Nanobody substitutions against a DnaB-like domain

The target is a DNA helicase DnaB-like N-terminal domain-containing protein from unclassified Acidobacteriota.

Target sequence: MPTREEILATEAKVLQAMCAGTPEGTVWDQGMLLLGAYPFQDVIHQLIFDTLQEINTDLPAVIRQQLAARLTRKGFPAVDTEKFLAASVLAGEEAVALMKKLREWSRGEVRPDATVR

Starting nanobody, numbered sequentially along the chain: QVQLQESGGGLVQPGGSLRLSCAASGSLSDFNGVGWYRQAPGKQREPVAISIRGPRAVYAEPVKGRFTISRDNAQNKVYLQMNSLKPEDTAVYYCWLKDKSTGEISWGQGTQVTVSS

Computed backbone of the complex, before any changes:
Amino acid sequence: MPTREEILATEAKVLQAMCAGTPEGTVWDQGMLLLGAYPFQDVIHQLIFDTLQEINTDLPAVIRQQLAARLTRKGFPAVDTEKFLAASVLAGEEAVALMKKLREWSRGEVRPDATVR
Amino acid sequence: QVQLQESGGGLVQPGGSLRLSCAASGSLSDFNGVGWYRQAPGKQREPVAISIRGPRAVYAEPVKGRFTISRDNAQNKVYLQMNSLKPEDTAVYYCWLKDKSTGEISWGQGTQVTVSS
């Protein structure tokens, strides 16, 4: 079983890869597919992911340009976005594998009758 | 809050087609992401397709080229067109929506798809 610290660190790495890309390119589409219904355990991580959906682009330059401004408009001006905009050191396949681990660790989040909280 | 109801499942032979529908009780324009998951007996629920705002859709590798997700905003429905069905596609299919303002996810009750000769 992963610790909460391990889960949160993994969430941050995945978001960084989605925001900044990886050396091989973007993993934004895979993140949206694999994590679209995933309940991020950190509230800030969930806000960032939802904001990435609203921006609706896989271009890191556009994400860098809009992320902080959109979070500010949503009422969250104090979110530190720079750590998610730094270049990811993960290979693209590594980032996708971490996305799959998050889903596996969160088995209970996809209950048919439950509201995600 | 938002209620979802899937329909269109059933028994079909390999190579056949089905169109799943998901009726939402609220306006689809209020949601950032809509998608389909499926769960085969004894397996974890897995993503099938997601429709992100605008024309962008992402598909799981096993269904690419065979399945198409679409929206009808006037009728508040999401569809999954499933062509060239295989026995491996047998599962309960669930639709989900993510609320634009709260980030909360709503799930349908599921519809059974059985592909068997």

All structures and binding effects here, however plausible, are computed rather than measured.

What does Ile52Gly/Ile105Arg do to the starting binder, the first parent, where Ile52 rests against target Trp28 and Met32, and Ile105 against target Ala37? The candidate ranks far worse and is dropped. It has no reliable pose, so the loss of hydrophobic contact at either site is only a likely explanation.

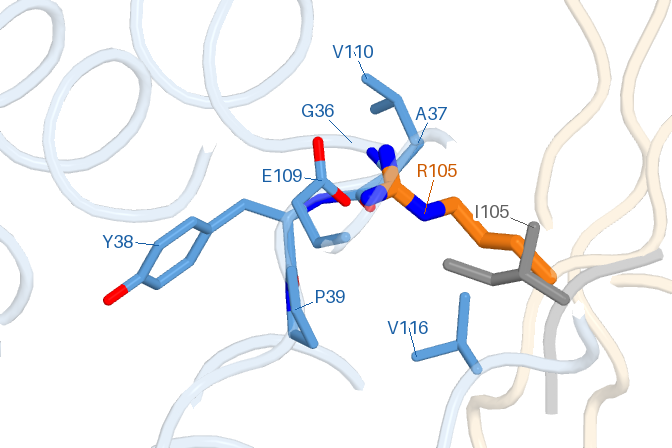
Ile105Arg overlaid on the parent's pose near target Ala37 and Val110, with the old side chain gray, the new one orange and target residues blue. Here and below, any dashes link polar atoms that lie close in one sampled model; the text goes by what most predictions agree on, which may be fewer bonds.

How does Asn32Ser/Val58Asp fare, given that Asn32 grazes target Asp50, Gln53 and Glu54, while Val58 lies against target Asp29 and Leu33? Predicted binding is greatly reduced. The binder cannot be placed with confidence, but a carboxylate at 58 would plausibly repel target Asp29.

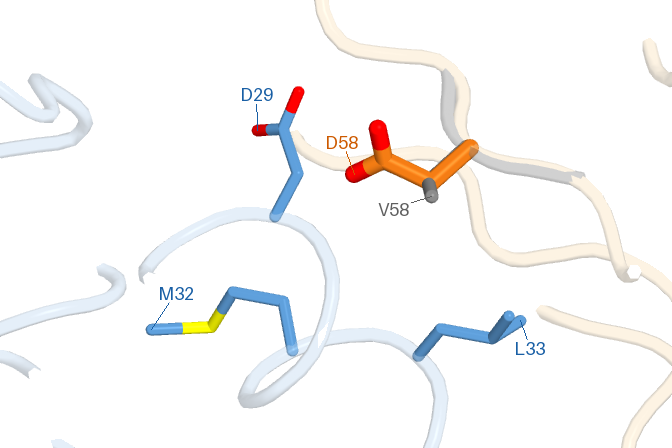
Val58Asp overlaid on the parent's pose beside target Asp29, Met32 and Leu33.

Binder Arg56 leans on target Trp28 and forms salt bridges with Asp29 and Asp58. What follows from Asn32Lys/Arg56Asn, which also replaces the lightly engaged Asn32? The candidate ranks far worse. Lys32 pairs with target Asp50, but the new asparagine only brushes target Asn56, and the pose shifts. The added salt bridge apparently cannot replace the arginine's interactions.

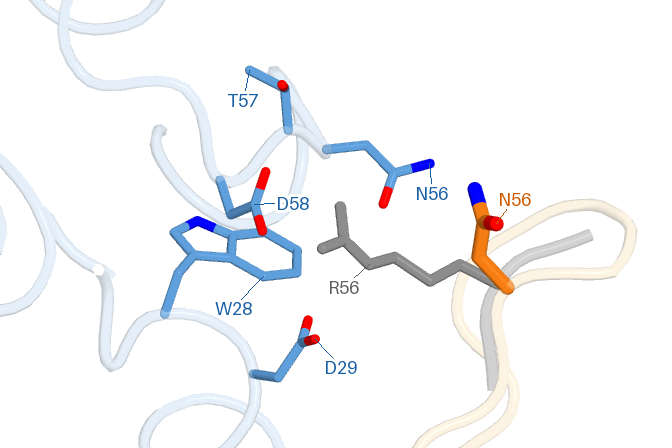
Arg56Asn with target Trp28, Asp29, Asn56 and Asp58.

What about Val58Ile/Tyr59Met, where Val58 meets target Asp29 and Leu33, and Tyr59 scarcely reaches Leu33? Predicted binding is essentially unchanged, and the parent stays. Ile58 keeps target Asp29 and trades Leu33 for Met32, probably an even exchange, while Met59 remains peripheral.

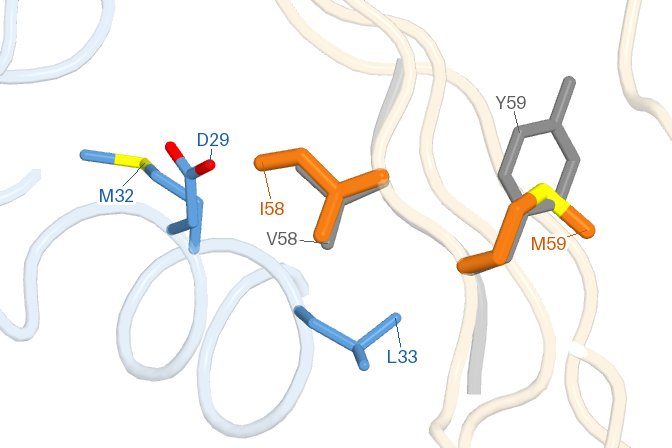
Val58Ile/Tyr59Met beside target Asp29, Met32 and Leu33.

Binder Ser29 has no lasting target contact, whereas Ile52 sits against target Trp28 and Met32. Where does Ser29Phe/Ile52Leu rank? It ranks better and becomes the parent. Phe29 stays clear of the target, Leu52 keeps the same partners, and binder Asn32 settles against target Gln53. Leucine's branching may fit the hydrophobic patch better, though neither substitution is tested alone.

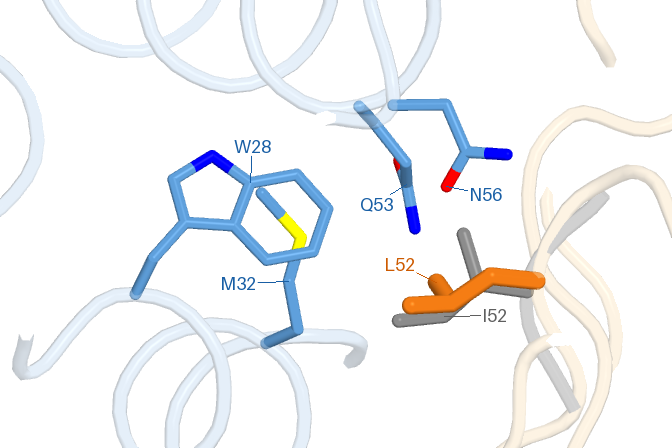
Ile52Leu beside target Trp28 and Met32.

How does Asn32Tyr/Leu52Ile/Val58Ile/Asp99Gly compare, when Asn32 touches target Gln53, Leu52 and Val58 cover the target's Trp28 to Leu33 stretch, and Asp99 makes no steady contact? Predicted binding is reduced. Tyr32 hydrogen-bonds to target Glu54, while binder Arg53 loses its bond to that residue's backbone. Both isoleucines keep the earlier partners and Gly99 stays free, so the bulky tyrosine may be disturbing Arg53.

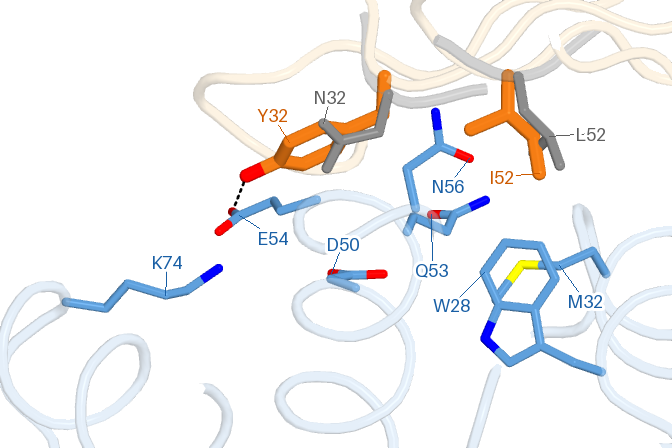
Leu52Ile and Asn32Tyr with target Trp28, Met32, Gln53 and Glu54.

Binder Gly33 just reaches target Gln53, and Leu52, Arg56 and Val58 hold the patch around target Trp28 and Asp29. What comes of Gly33Arg/Leu52Ala/Arg56Lys/Val58Ile? It ranks far worse. In a shifted pose, Arg33 engages target Gly36, Phe49, Asp50 and Gln53, but Ala52 leaves target Trp28 and Met32, and Lys56 retains only target Asp29. The new contacts seem worth less than those surrendered.

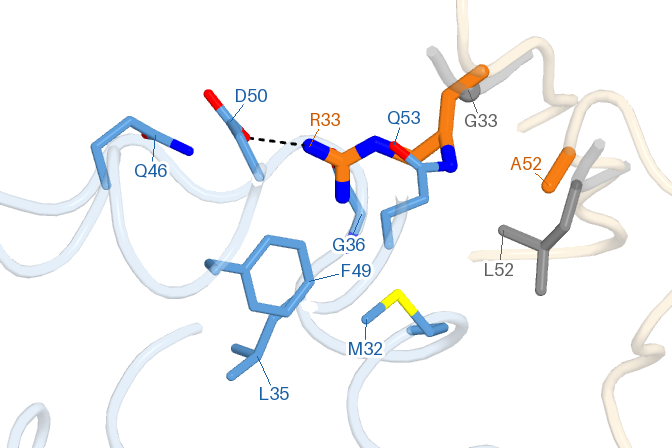
Gly33Arg and Leu52Ala with target Met32, Gly36, Phe49, Asp50 and Gln53.

What is the effect of Arg56Lys/Ile105Thr, with Arg56 bridging target Asp29 and Asp58, and Ile105 touching target Ala37? Predicted binding is reduced. Lys56 keeps target Trp28 and Asp29 but misses Asp58, Thr105 disengages, and the pose moves. Arginine's broad guanidinium group probably spans the aspartates better than lysine's amine, although the threonine may share the blame.

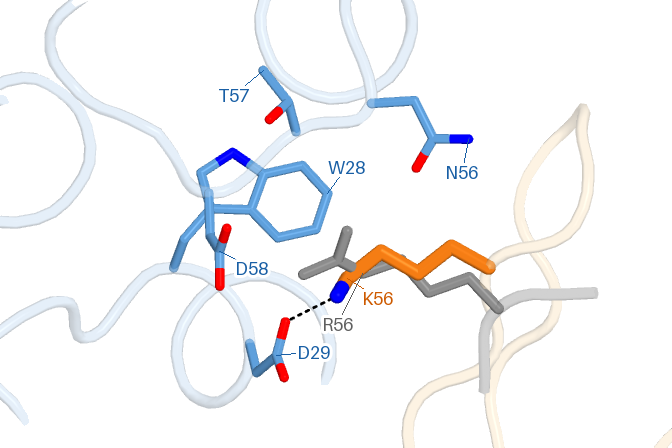
Arg56Lys with target Trp28, Asp29 and Asp58.

Binder Arg53 hydrogen-bonds to target Glu54 and Asn56, Asn32 touches target Gln53, and Arg56 and Val58 both meet target Asp29. How does Asn32Ala/Arg53Val/Arg56Glu/Val58Gly do? It ranks far worse. No dependable pose emerges, but glutamate between target Asp29 and Asp58 would likely turn attraction into repulsion, and glycine at 58 leaves no side chain for packing.

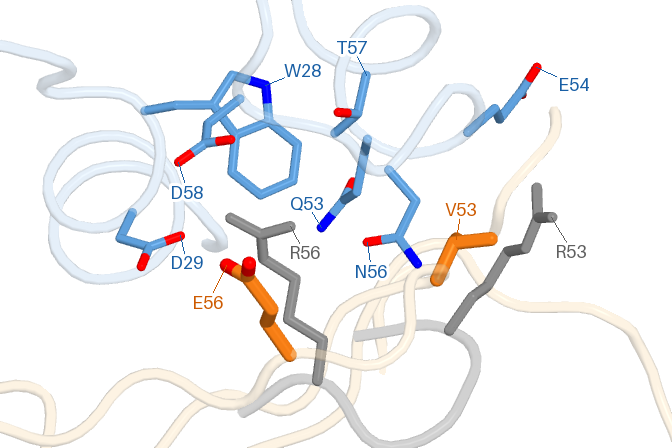
Arg56Glu and Arg53Val overlaid on the parent's pose near target Asp29, Glu54, Asn56 and Asp58.

What happens with Leu52His/Arg53Leu, replacing the leucine on target Trp28 and Met32 and the arginine bonded to target Glu54 and Asn56? Predicted binding is sharply reduced. His52 touches target Met32 and Gln53 but not Trp28, and Leu53 has no stable partner. A polar ring may suit the patch poorly, and leucine's side chain cannot donate arginine's hydrogen bond.

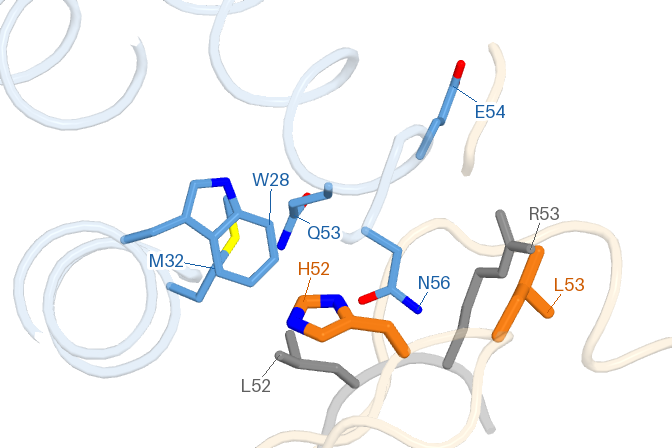
Leu52His/Arg53Leu with target Trp28, Met32, Gln53, Glu54 and Asn56.

Among the residues replaced in Phe29Ser/Asn32Ser/Asp99Leu/Ser101Val, only Asn32 steadily touches the target, at Gln53. Where does this candidate land? It ranks about level with the parent, which is retained. Ser32 skims target Gln53 and the others remain uninvolved. Losing Phe29 without evident cost hints that Leu52 mattered more in the earlier gain.

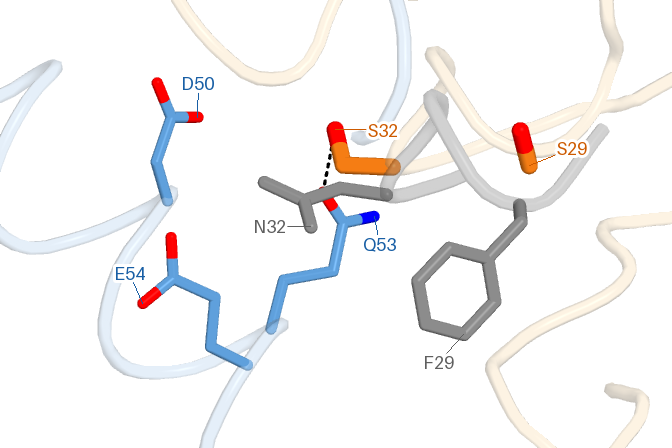
Asn32Ser and Phe29Ser with target Asp50, Gln53 and Glu54.

How does Asn32His/Ile105Pro fare, given that Asn32 contacts target Gln53 and Ile105 contacts target Ala37? It ranks worse. His32 spreads across target Asp50, Gln53 and Glu54, but Pro105 hardly reaches Ala37. Binder Ile50 also loses target Met32, and Arg53 its bond to target Glu54. Crowding by the histidine or backbone restriction by proline could be responsible.

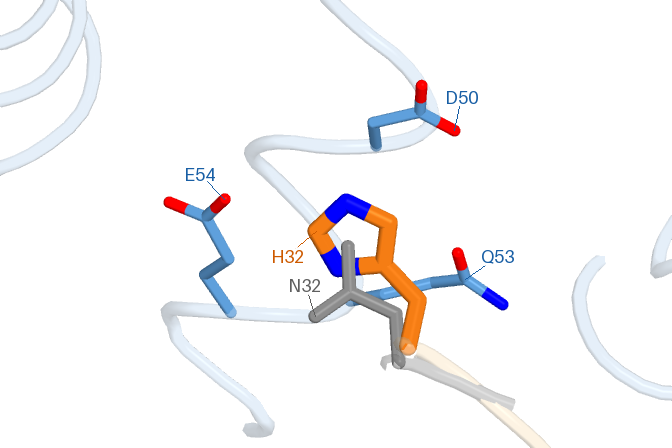
Asn32His beside target Asp50, Gln53 and Glu54.

Binder Asp30 has no regular partner, and Val58 lies against target Asp29 and Leu33. What does Asp30Asn/Val58Asn bring? Predicted binding is improved, making this the parent. Asn58 hydrogen-bonds to target Asp29, Asn30 stays unengaged, and binder Gln1 gains target Ala114 and Thr115. A neutral amide plausibly suits the neighboring carboxylate, though removing the charge at binder position 30 may also help.

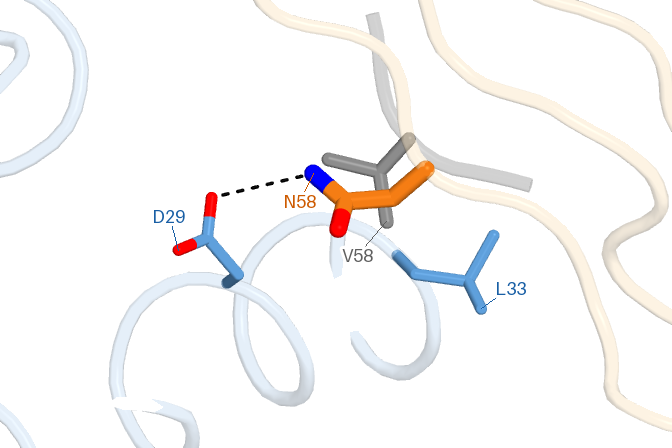
Val58Asn beside target Asp29 and Leu33.

With Asn58 bonded to target Asp29 and Tyr59 grazing target Leu33, what results from Asn58Leu/Tyr59Trp? The candidate ranks far worse. Leu58 touches both target residues without the hydrogen bond, and Trp59 still only grazes Leu33. Losing the polar interaction is a likely cost, but the larger ring's effect cannot be separated from it.

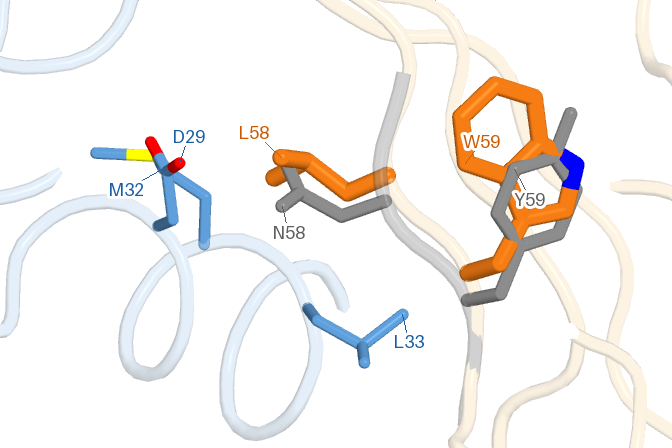
Asn58Leu/Tyr59Trp beside target Asp29, Met32 and Leu33.

Binder Leu52 now touches target Trp28, Met32 and Gln53, Trp96 meets target Gly36, Lys98 bonds to target Asp50 and Gln53, and Ile105 contacts target Ala37, Arg111 and Ala114. What does Leu52Val/Trp96Tyr/Lys98Asn/Ile105His do? Predicted binding is greatly reduced. Val52, Tyr96 and His105 add hydrogen bonds to target Asn56, Gly36 and Arg111, respectively, but Asn98 merely brushes Gln53. The lost salt bridge to target Asp50 is a reasonable suspect.

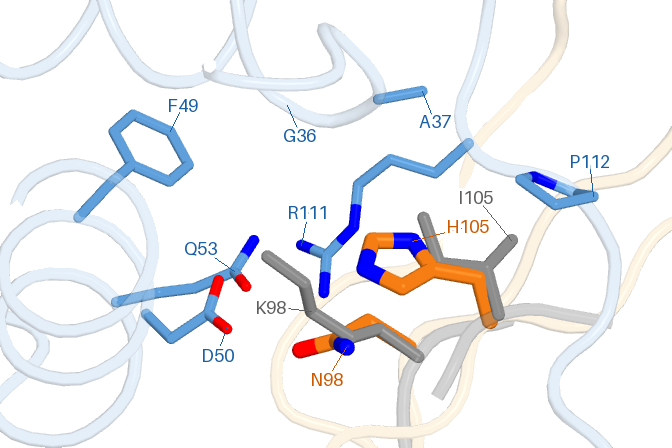
Ile105His and Lys98Asn with target Ala37, Asp50, Gln53 and Arg111.

What of Gly33Ser/Ser106Asp, where Gly33 lightly touches target Gln53 and Ser106 skirts target Asp113 and Thr115? This candidate ranks worse. Ser33 hydrogen-bonds to target Gln53, but binder Asn32 loses that partner, and Asp106 and Gln1 lose their contacts near the target's C-terminus. Repulsion between the new aspartate and target Asp113 may contribute.

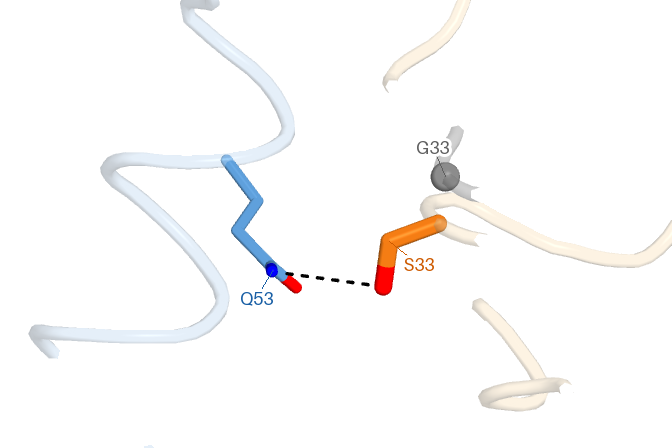
Gly33Ser beside target Gln53.

Binder Ile50 rests on target Met32 and Leu33, while Ile105 meets target Ala37 and Arg111 and pairs its backbone with Ala114. How does Ile50Arg/Ile105Ser rank? Far worse than the parent. Arg50 hydrogen-bonds to target Gln53 and the Met32 backbone, and Ser105 keeps only a faint contact with target Ala37. Polar bonds appear to be poor compensation for the isoleucines' hydrophobic packing.

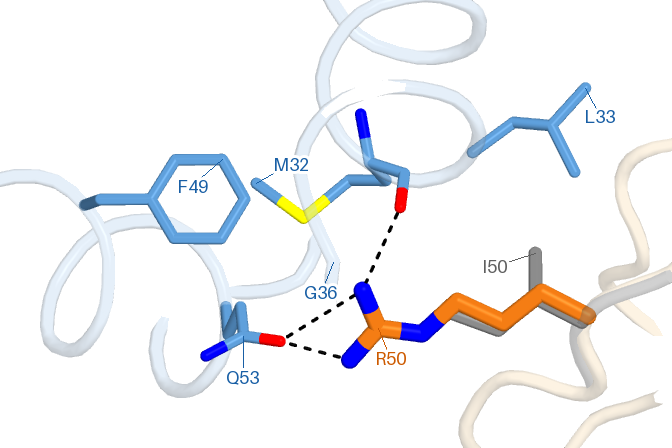
Ile50Arg with target Met32, Leu33 and Gln53.

What follows from Gly33Ala/Pro55Asp/Ala57Thr/Ser101Val, when Gly33 grazes target Gln53 and the rest have no steady contact? Predicted binding is improved, and the candidate becomes the parent. The new residues are no more engaged than the old, but binder Asn58 moves its hydrogen bond to the backbone of target Asp29 and gains Leu33. These contacts do not clearly explain the gain; an effect on loop shape is possible.

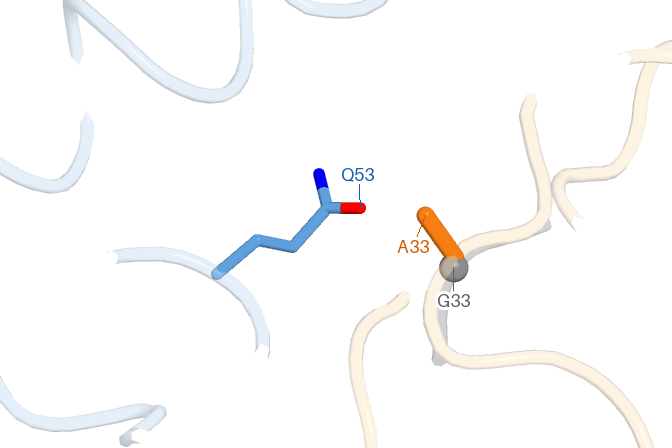
Gly33Ala beside target Gln53.

How does Leu52Ile/Thr57Ala/Asn58Asp/Val101Arg compare, with Leu52 on target Trp28, Met32 and Gln53, Asn58 on target Asp29 and Leu33, and the others unengaged? It ranks worse. Ile52 swaps target Gln53 for Asn56, while Asp58 loses the hydrogen bond and only skims target Asp29, Gln30 and Leu33. Replacing an amide donor with a negative charge beside an aspartate probably hurts.

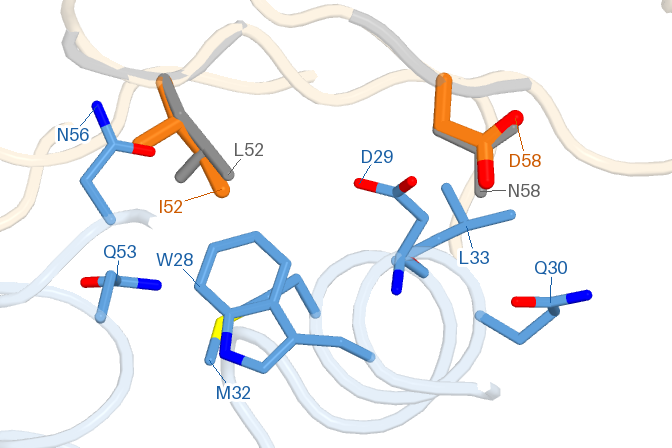
Leu52Ile and Asn58Asp with target Trp28, Asp29, Met32 and Leu33.

The best design overall carries Ser29Phe/Asp30Asn/Gly33Ala/Ile52Leu/Pro55Asp/Ala57Thr/Val58Asn/Ser101Val. It ranks far better than the start, and its interface is predicted with confidence.

Final sequence: QVQLQESGGGLVQPGGSLRLSCAASGSLFNFNAVGWYRQAPGKQREPVAISLRGDRTNYAEPVKGRFTISRDNAQNKVYLQMNSLKPEDTAVYYCWLKDKVTGEISWGQGTQVTVSS

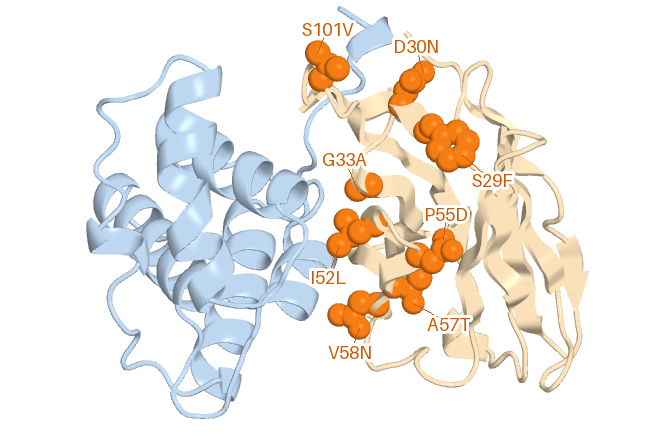
The final complex, with the target pale blue, the binder pale orange and side chains that differ from the start as orange spheres.

The predictions favor a binder whose second hypervariable loop, CDR2, covers target Trp28, Met32 and Leu33 with aliphatic side chains, here Ile50 and Leu52. Around them, they favor Arg56 bridging target Asp29 and Asp58, Arg53 bonding to target Glu54 and Asn56, and a neutral hydrogen-bond donor, Asn58, beside target Asp29. In CDR3, the best design keeps a positive Lys98 against target Asp50, an aromatic Trp96 against target Gly36, and a hydrophobic Ile105 against target Ala37 and Arg111. Binder framework residues Tyr37, Pro47 and Trp107 add further packing, though no candidate tests them.

The predictions disfavor acids at binder positions 56 and 58, very small or polar residues at 52, polar replacements for Ile50 or Ile105, and bulky residues at 32 and 33. Because the substitutions come in groups, each preference is an inference. Across the candidates, a new hydrogen bond or salt bridge seldom makes up for disturbing the hydrophobic patch or the charge pairs already in place.